The target is the DNA-binding protein RAV1 from Arabidopsis thaliana.

Target sequence: GSSGSSGRSAEALFEKAVTPSDVGKLNRLVIPKHHAEKHFPLPSSNVSVKGVLLNFEDVNGKVWRFRYSYWNSSQSYVLTKGWSRFVKEKNLRAGDVVSFSRSNGQDQQLYIGWKSRSGSDLDASGPSSG

Starting nanobody (both chains are numbered sequentially, with no antibody numbering scheme): EVQLVESGGGLVQPGGSLRLSCTTSTSGSVVSNMGWYRQAPGKQRELVASINVLGNTNYADSMKGRFTISRDNARNTVFLEMNNLTTEDTAVYYCNAKVYDDGLTPHYYWGQGTQVTVSS

In silico complex, binder last:
Amino acid sequence: GSSGSSGRSAEALFEKAVTPSDVGKLNRLVIPKHHAEKHFPLPSSNVSVKGVLLNFEDVNGKVWRFRYSYWNSSQSYVLTKGWSRFVKEKNLRAGDVVSFSRSNGQDQQLYIGWKSRSGSDLDASGPSSG
Amino acid sequence: EVQLVESGGGLVQPGGSLRLSCTTSTSGSVVSNMGWYRQAPGKQRELVASINVLGNTNYADSMKGRFTISRDNARNTVFLEMNNLTTEDTAVYYCNAKVYDDGLTPHYYWGQGTQVTVSS
């Protein structure tokens, strides 16, 4: 049964359908530039390419720490260092959607969610053979 | 072993300015959100402003336009620039920091407070 809870307040920031590269050997998630610049700004004037450590809470309360940085070589904003463990634990595959939100509370807690792309069962005309 | 050290409070005339700073020292723990709260005599502690590691800010409505929060991530230091002060800004100002332990559990720490007194 669904839980119609209204006790948690968060602003949805964006979603991304992960690419094969996001779940592959590169061990990083590319954040689309317009989302990164709007929601995850990096101070560019005094920041080296070291990036910052961000902590995201998933729906189960587990906190995931990723390094968020800008890679000059690919001109991309990326989450690394821990991303591959998230991919493995959640069994993310290309086309799955990751979602990001931020608490409206004073601590500005960041949240990460995911859902399978296979939620579309438009072909519901017959049972699949086992 | 997380310690927050505030500085920059004091006595100032109405219309004046002060800059508060607060450094969070840790033994390698990750400092996330930092902020400033204040408590006037007989009142509850209230948010002034907060800032996350990305520089996203949150200001109490009454502080907009007069106060500016900023941070130096390399030093885990948060600043509050307070301008156009009035006697109603008189309070103890507390630094707050959200710090994650090795198990990635967040903990909230407070400084001892620094007095700001606005008086003619």
């Amino acid at each position: 049964g669904s839980s119609g809870s209204s006790g948690r307040s968060a602003e949805a920031l964006f979603e991304k359908a992960v690419t094969p590269s996001d779940v592959g050997k590169l061990n990083r998630l590319v954040i689309p530039k317009h989302h990164a610049e709007k929601h995850f700004p990096l101070p560019s004037s005094n920041v080296s390419v070291k990036g910052v450590l961000l902590n995201f809470e998933d729906v189960n309360g587990k906190v995931w720490r990723f390094r968020y940085s800008y890679w000059n070589s690919s001109q991309s904003y990326v989450l690394t260092k821990g991303w591959s463990r998230f991919v493995k634990e959640k069994n993310l595959r290309a086309g799955d959607v990751v979602s990001f939100s931020r608490s409206n509370g004073q601590d500005q807690q960041l949240y990460i969610g995911w859902k399978s792309r296979s939620g579309s069962d438009l072909d519901a005309s017959g049972p699949s053979s086992g | 072993e997380v310690q927050l050290v505030e500085s920059g409070g004091g006595l100032v005339q109405p219309g004046g300015s002060l800059r508060l700073s607060c450094t969070t020292s840790t033994s390698g723990s990750v400092v996330s959100n930092m902020g400033w709260y204040r408590q006037a005599p007989g009142k509850q502690r209230e948010l002034v402003a907060s800032i996350n590691v990305l520089g996203n800010t949150n200001y109490a409505d009454s502080m907009k336009g007069r106060f500016t929060i900023s941070r130096d991530n390399a030093r885990n230091t948060v600043f509050l620039e307070m301008n156009n002060l009035t006697t109603e800004d008189t309070a103890v100002y507390y630094c707050n920091a959200k710090v994650y332990d090795d198990g990635l559990t967040p903990h909230y720490y407070w400084g001892q407070g620094t007095q700001v007194t606005v008086s003619s």

However plausible they seem, all structures and binding effects here are computed, not measured.

## Step 1: position 101

Is D to F at position 101, in the binder's CDR3, a predicted upgrade or downgrade?

Result: A large downgrade. D101 has no lasting contact with the target, yet the variant cannot be placed on it reliably. Contacts do not explain this; trading a charge for an oily ring may disturb the loop. The starting design remains the incumbent, our best so far.

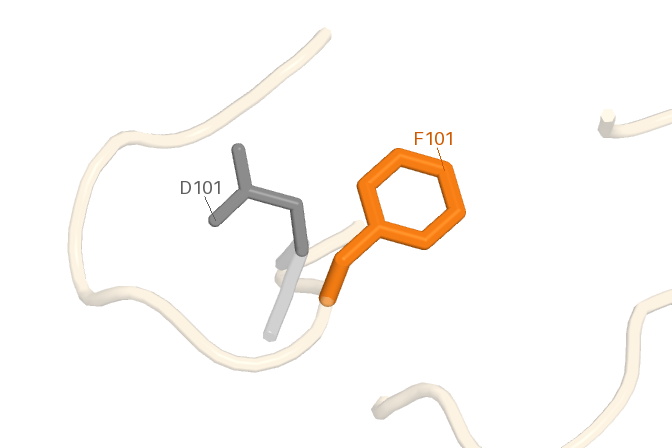
D to F at position 101, overlaid on the earlier pose with no target residue close enough to draw; close-ups show old side chains gray, new ones orange and target residues blue. Throughout, dashed lines are the polar contacts of just the one model drawn; a bond that most other predictions lack is treated as absent in the text.

## Step 2: position 108

Does Y to G at position 108, in CDR3, leave predicted affinity intact?

Result: No, it drops. The binder's Y108 hydrogen-bonds to the target's D107, while the glycine variant has no trustworthy pose. Glycine removes the side chain and loosens the backbone, so the cause may be loop shape rather than that bond.

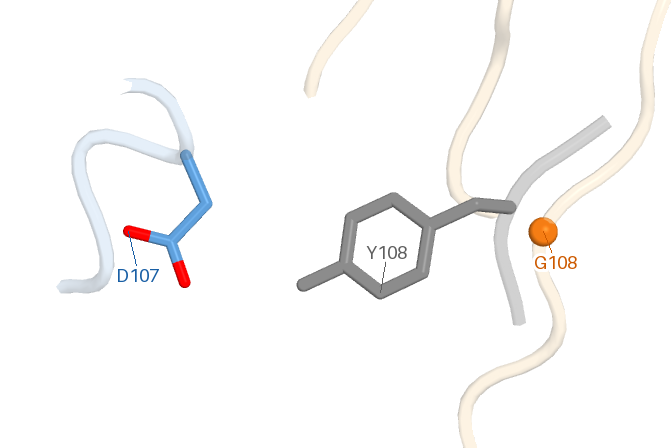
Y to G at position 108, with the target's D107.

## Step 3: position 54

What's the likely effect of L to I at position 54, in CDR2?

Result: Likely a large loss in binding. The binder's L54 nestles against the target's F40, P41, L54 and Y68, a largely hydrophobic patch. Isoleucine is equally greasy but branches nearer the backbone, and no convincing complex emerges. Shape seems to matter here.

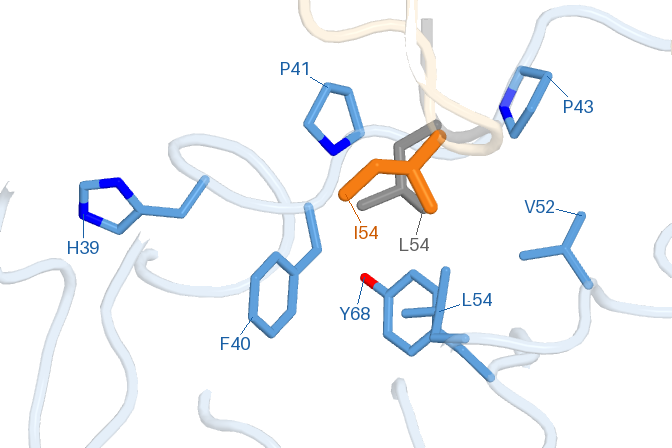
L to I at position 54, with the target's F40, P41, L54 and Y68.

## Step 4: position 104

How would L to G at position 104, in CDR3, change modelled engagement with the target?

Result: It weakens engagement sharply. The binder's L104 rests on the target's V63 and R65. Glycine has no side chain to reach them and makes the loop floppier, which may be why the binding mode becomes uncertain.

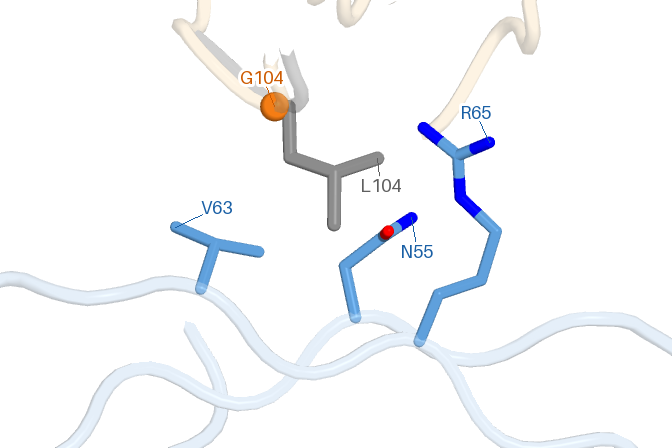
L to G at position 104, with the target's N55, V63 and R65.

## Step 5: position 54

Does predicted binding rise after L to V at position 54, in CDR2?

Result: No, it falls steeply, leaving no dependable pose. Valine branches early, like isoleucine, and is shorter, so it probably cannot match leucine's fit against the target's F40, P41, L54 and Y68.

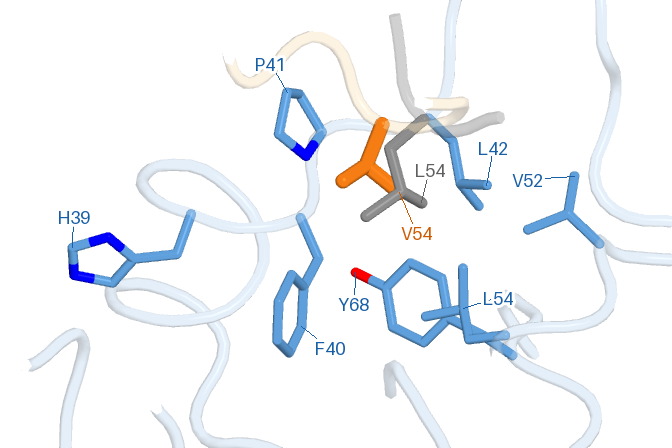
L to V at position 54, with the target's F40, P41, L54 and Y68.

## Step 6: position 50

For computed binding, is S to V at position 50, in CDR2, an upgrade or a downgrade?

Result: A severe downgrade. The binder's S50 hydrogen-bonds to the target's Q108 and to the backbone of its Q106. Valine has no hydroxyl and adds bulk, plausibly leaving those polar groups unpartnered. The variant cannot be positioned with confidence.

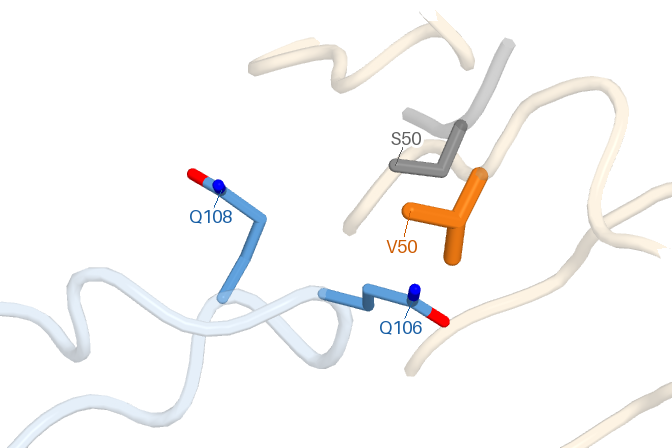
S to V at position 50, with the target's Q106 and Q108.

## Step 7: position 100

Is modelled affinity intact after Y to A at position 100, in CDR3?

Result: No, it drops a long way. The binder's Y100 lies against the target's N55 and V63 and hydrogen-bonds to its Q109. Alanine's methyl group presumably cannot bridge these residues, and no reliable pose is found.

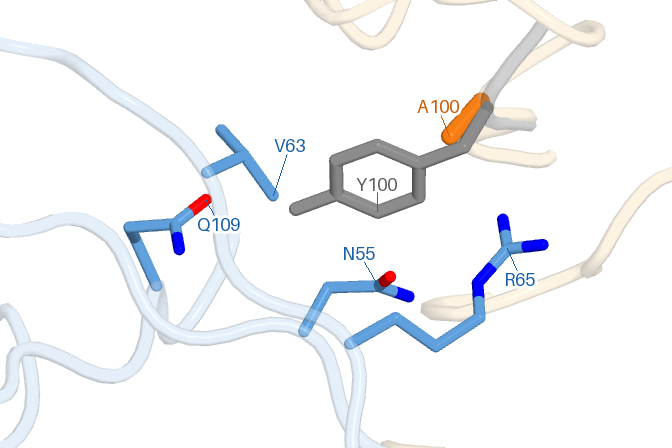
Y to A at position 100, overlaid on the earlier pose, with the target's N55, V63, R65 and Q109.

## Step 8: position 104

What's the likely effect of L to N at position 104, in CDR3?

Result: Likely no real change, so the incumbent stays. Like leucine, asparagine touches the target's V63 and R65, and it adds hydrogen bonds to R65 and the V63 backbone. These may only repay the cost of taking an amide out of water. Set beside glycine, this suggests that reach matters more than greasiness.

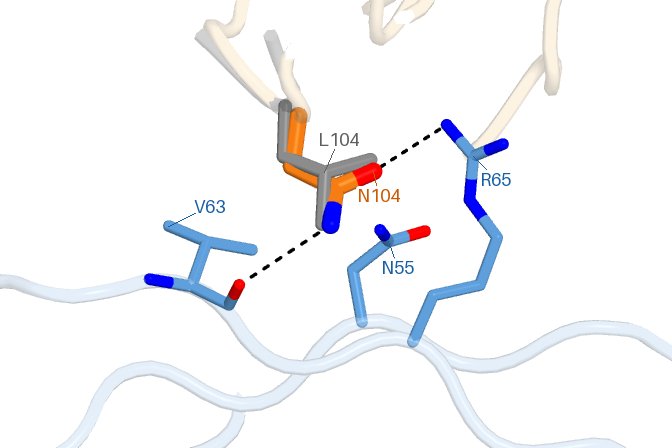
L to N at position 104, with the target's N55, V63 and R65.

## Step 9: position 33

How would N to L at position 33, in CDR1, change predicted engagement?

Result: It weakens engagement. Both side chains sit against the target's D107, so contacts alone do not account for the loss. A carboxylate probably prefers a polar amide to a hydrocarbon as its neighbour.

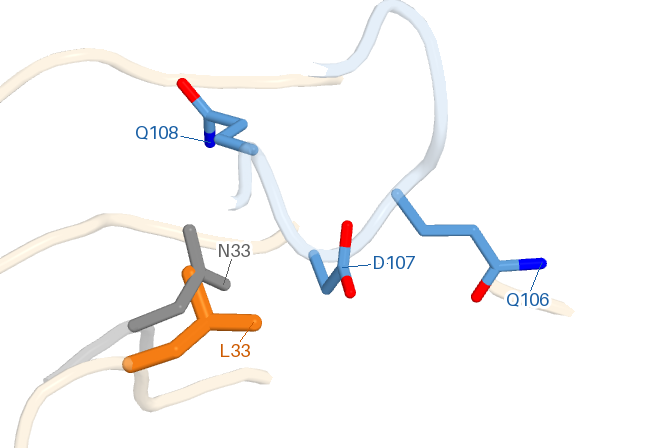
N to L at position 33, with the target's Q106, D107 and Q108.

## Step 10: position 100

Does computed binding rise after Y to I at position 100, in CDR3?

Result: No, it falls. Isoleucine still touches the target's N55, and its backbone hydrogen-bonds to R65, but tyrosine's contact with V63 and bond to Q109 are gone. It fares better than alanine, suggesting that bulk helps while the long, hydroxyl-tipped ring fits best.

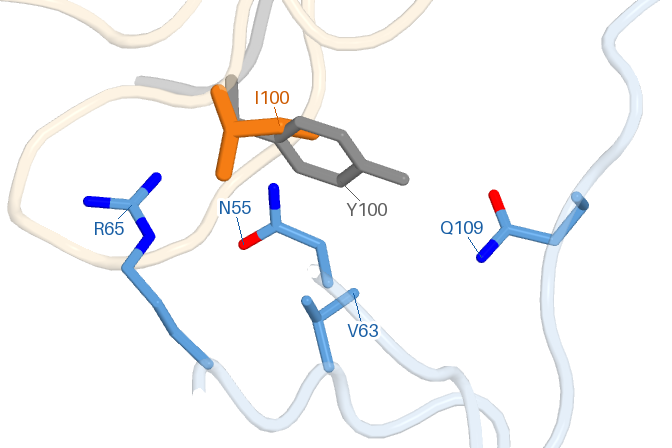
Y to I at position 100, with the target's N55, V63, R65 and Q109.

## Step 11: position 98

Is K to D at position 98, in CDR3, a predicted upgrade or downgrade?

Result: A major downgrade. The binder's K98 forms a salt bridge with the target's D107 and a hydrogen bond with its Q109. Aspartate is shorter and oppositely charged, probably turning attraction into repulsion, and the model settles on no credible complex.

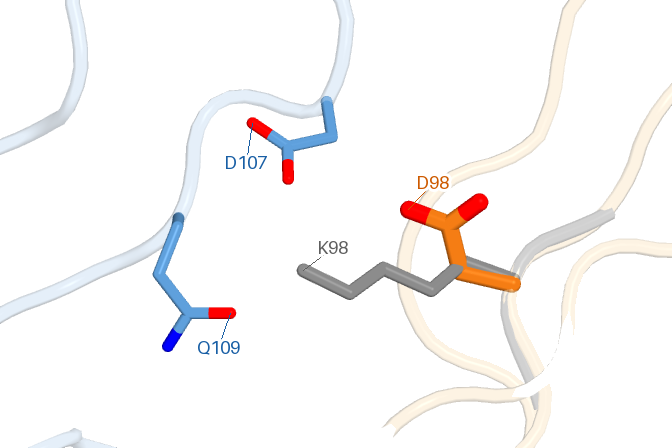
K to D at position 98, overlaid on the earlier pose, with the target's D107 and Q109.

## Step 12: position 58

Does N to Y at position 58, in CDR2, leave predicted affinity intact?

Result: No, it actually increases. The binder's N58 touches only the target's Q108, whereas tyrosine covers both Q106 and Q108. A flat ring can lie along glutamine side chains, and the wider contact plausibly explains the gain. This variant becomes the incumbent.

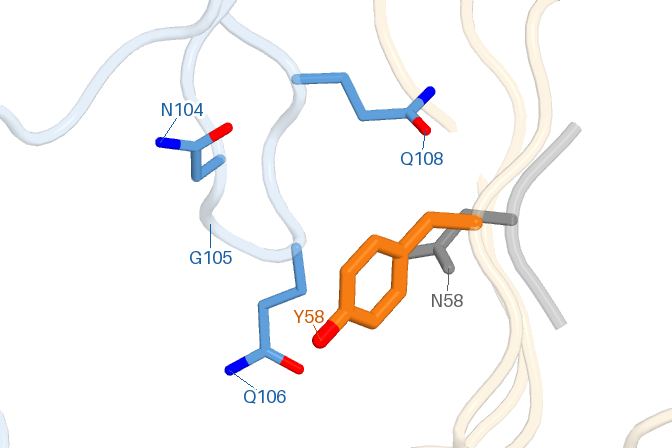
N to Y at position 58, with the target's G105, Q106 and Q108.

## Step 13: position 108

What's the likely effect of Y to R at position 108, in CDR3?

Result: Likely a gain in binding. In the incumbent, Y108 only grazes the target's D107, and arginine does no more. Elsewhere, the binder's V30 gains contact with the target's L53, and the binder's N52 settles against the target's Q108 and hydrogen-bonds to its backbone. Framework Y37 loses its bond to the target's Q106. The benefit may come from this resettling, or from longer-range attraction to D107. The substitution is carried forward with Y58.

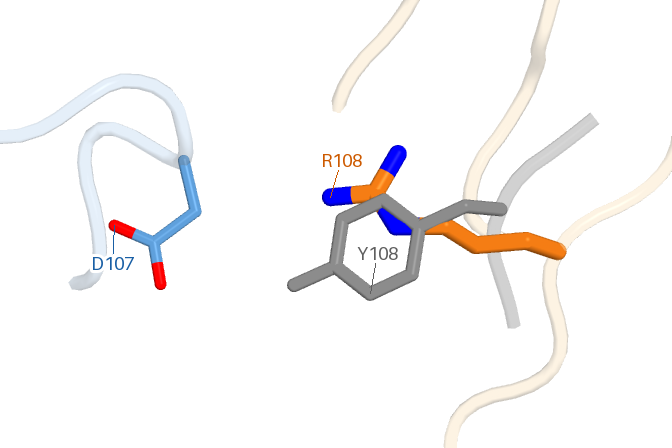
Y to R at position 108, with the target's D107.

## Step 14: position 56

How would N to Y at position 56, in CDR2, change modelled engagement?

Result: It strengthens engagement. The binder's N56 leans on the target's R102 and Q108. Tyrosine keeps both and reaches the target's helical H39, touching it and hydrogen-bonding to its backbone. The extra length seems to supply another anchor, and Y56 joins the incumbent.

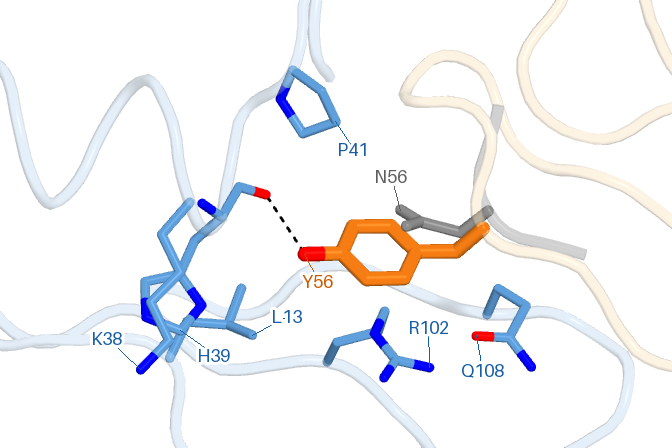
N to Y at position 56, with the target's H39, R102 and Q108.

## Step 15: position 108

Does predicted binding rise after R to P at position 108, in CDR3?

Result: No, it falls sharply, and the incumbent stands. Proline gives up arginine's faint contact with the target's D107. The binder's V30, N33 and V53 also lose contact with the target's R65, D107 and L54, respectively. New hydrogen bonds, from the binder's Y100 and G103 backbone to the target's N55 and R65, do not compensate. Proline's rigid backbone may reshape CDR3 and shift the whole fit.

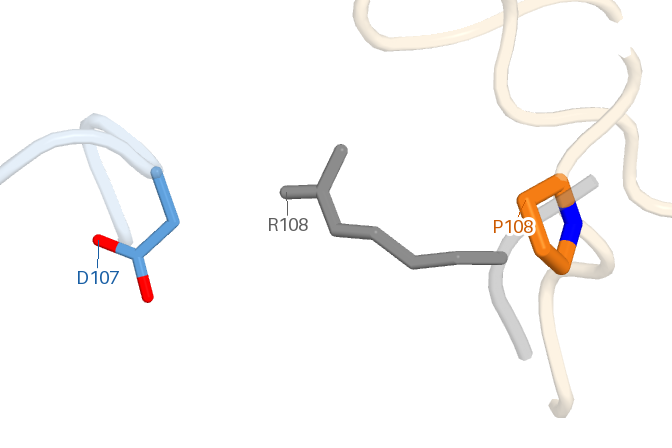
R to P at position 108, with the target's D107.

## Step 16: position 54

For computed binding, is L to Y at position 54, in CDR2, an upgrade or a downgrade?

Result: A large downgrade. The incumbent's L54 now sits among the target's F40, L54 and L110, and with tyrosine the pose becomes unreliable. The bigger, polar-tipped ring probably overfills a site that also rejects isoleucine and valine. Leucine stays.

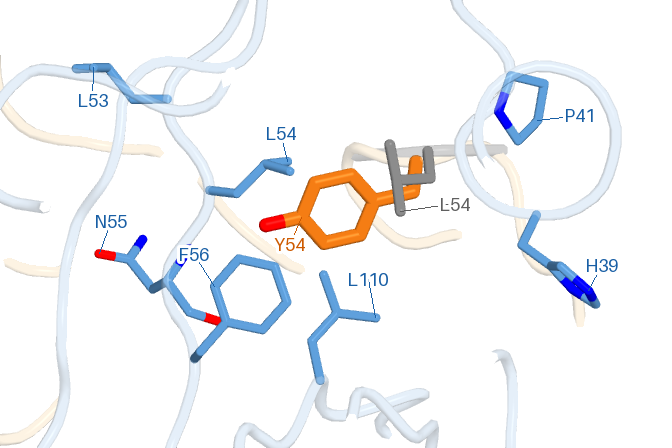
L to Y at position 54, overlaid on the earlier pose, with the target's P41, L54 and L110.

## What the target wants

The best design is the incumbent from step 14, carrying N to Y at positions 56 and 58 and Y to R at position 108. It has a confidently modelled interface and is predicted to bind far better than the start.

Final sequence: EVQLVESGGGLVQPGGSLRLSCTTSTSGSVVSNMGWYRQAPGKQRELVASINVLGYTYYADSMKGRFTISRDNARNTVFLEMNNLTTEDTAVYYCNAKVYDDGLTPHRYWGQGTQVTVSS

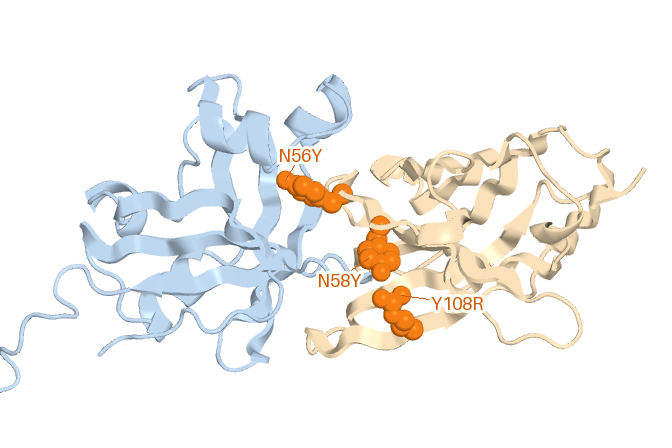
The final complex, target pale blue and binder pale orange, with side chains that differ from the start as orange spheres.

In CDR2, the predictions favor leucine at 54 for the target's hydrophobic patch around F40, and a small hydrogen-bonding serine at 50 for the target's Q106 backbone. Tyrosines at 56 and 58 extend the interface to the target's H39 and along its G105 to Q108 loop.

Around the target's acidic D107, they favor a polar residue at binder position 33, lysine at 98 and arginine at 108, whose benefit seems indirect. Binder position 100 does best with tyrosine, spanning the target's N55, V63 and Q109, while 104 accepts leucine or asparagine against the target's V63 and R65.

In the binder, the predictions argue against early-branching or oversized residues at 54, hydrocarbon side chains at 33 or 50, negative charge at 98, smaller residues at 100, glycine at 104 or 108, and proline at 108. They also disfavor phenylalanine at 101, a reminder that a residue can matter without steadily touching the target.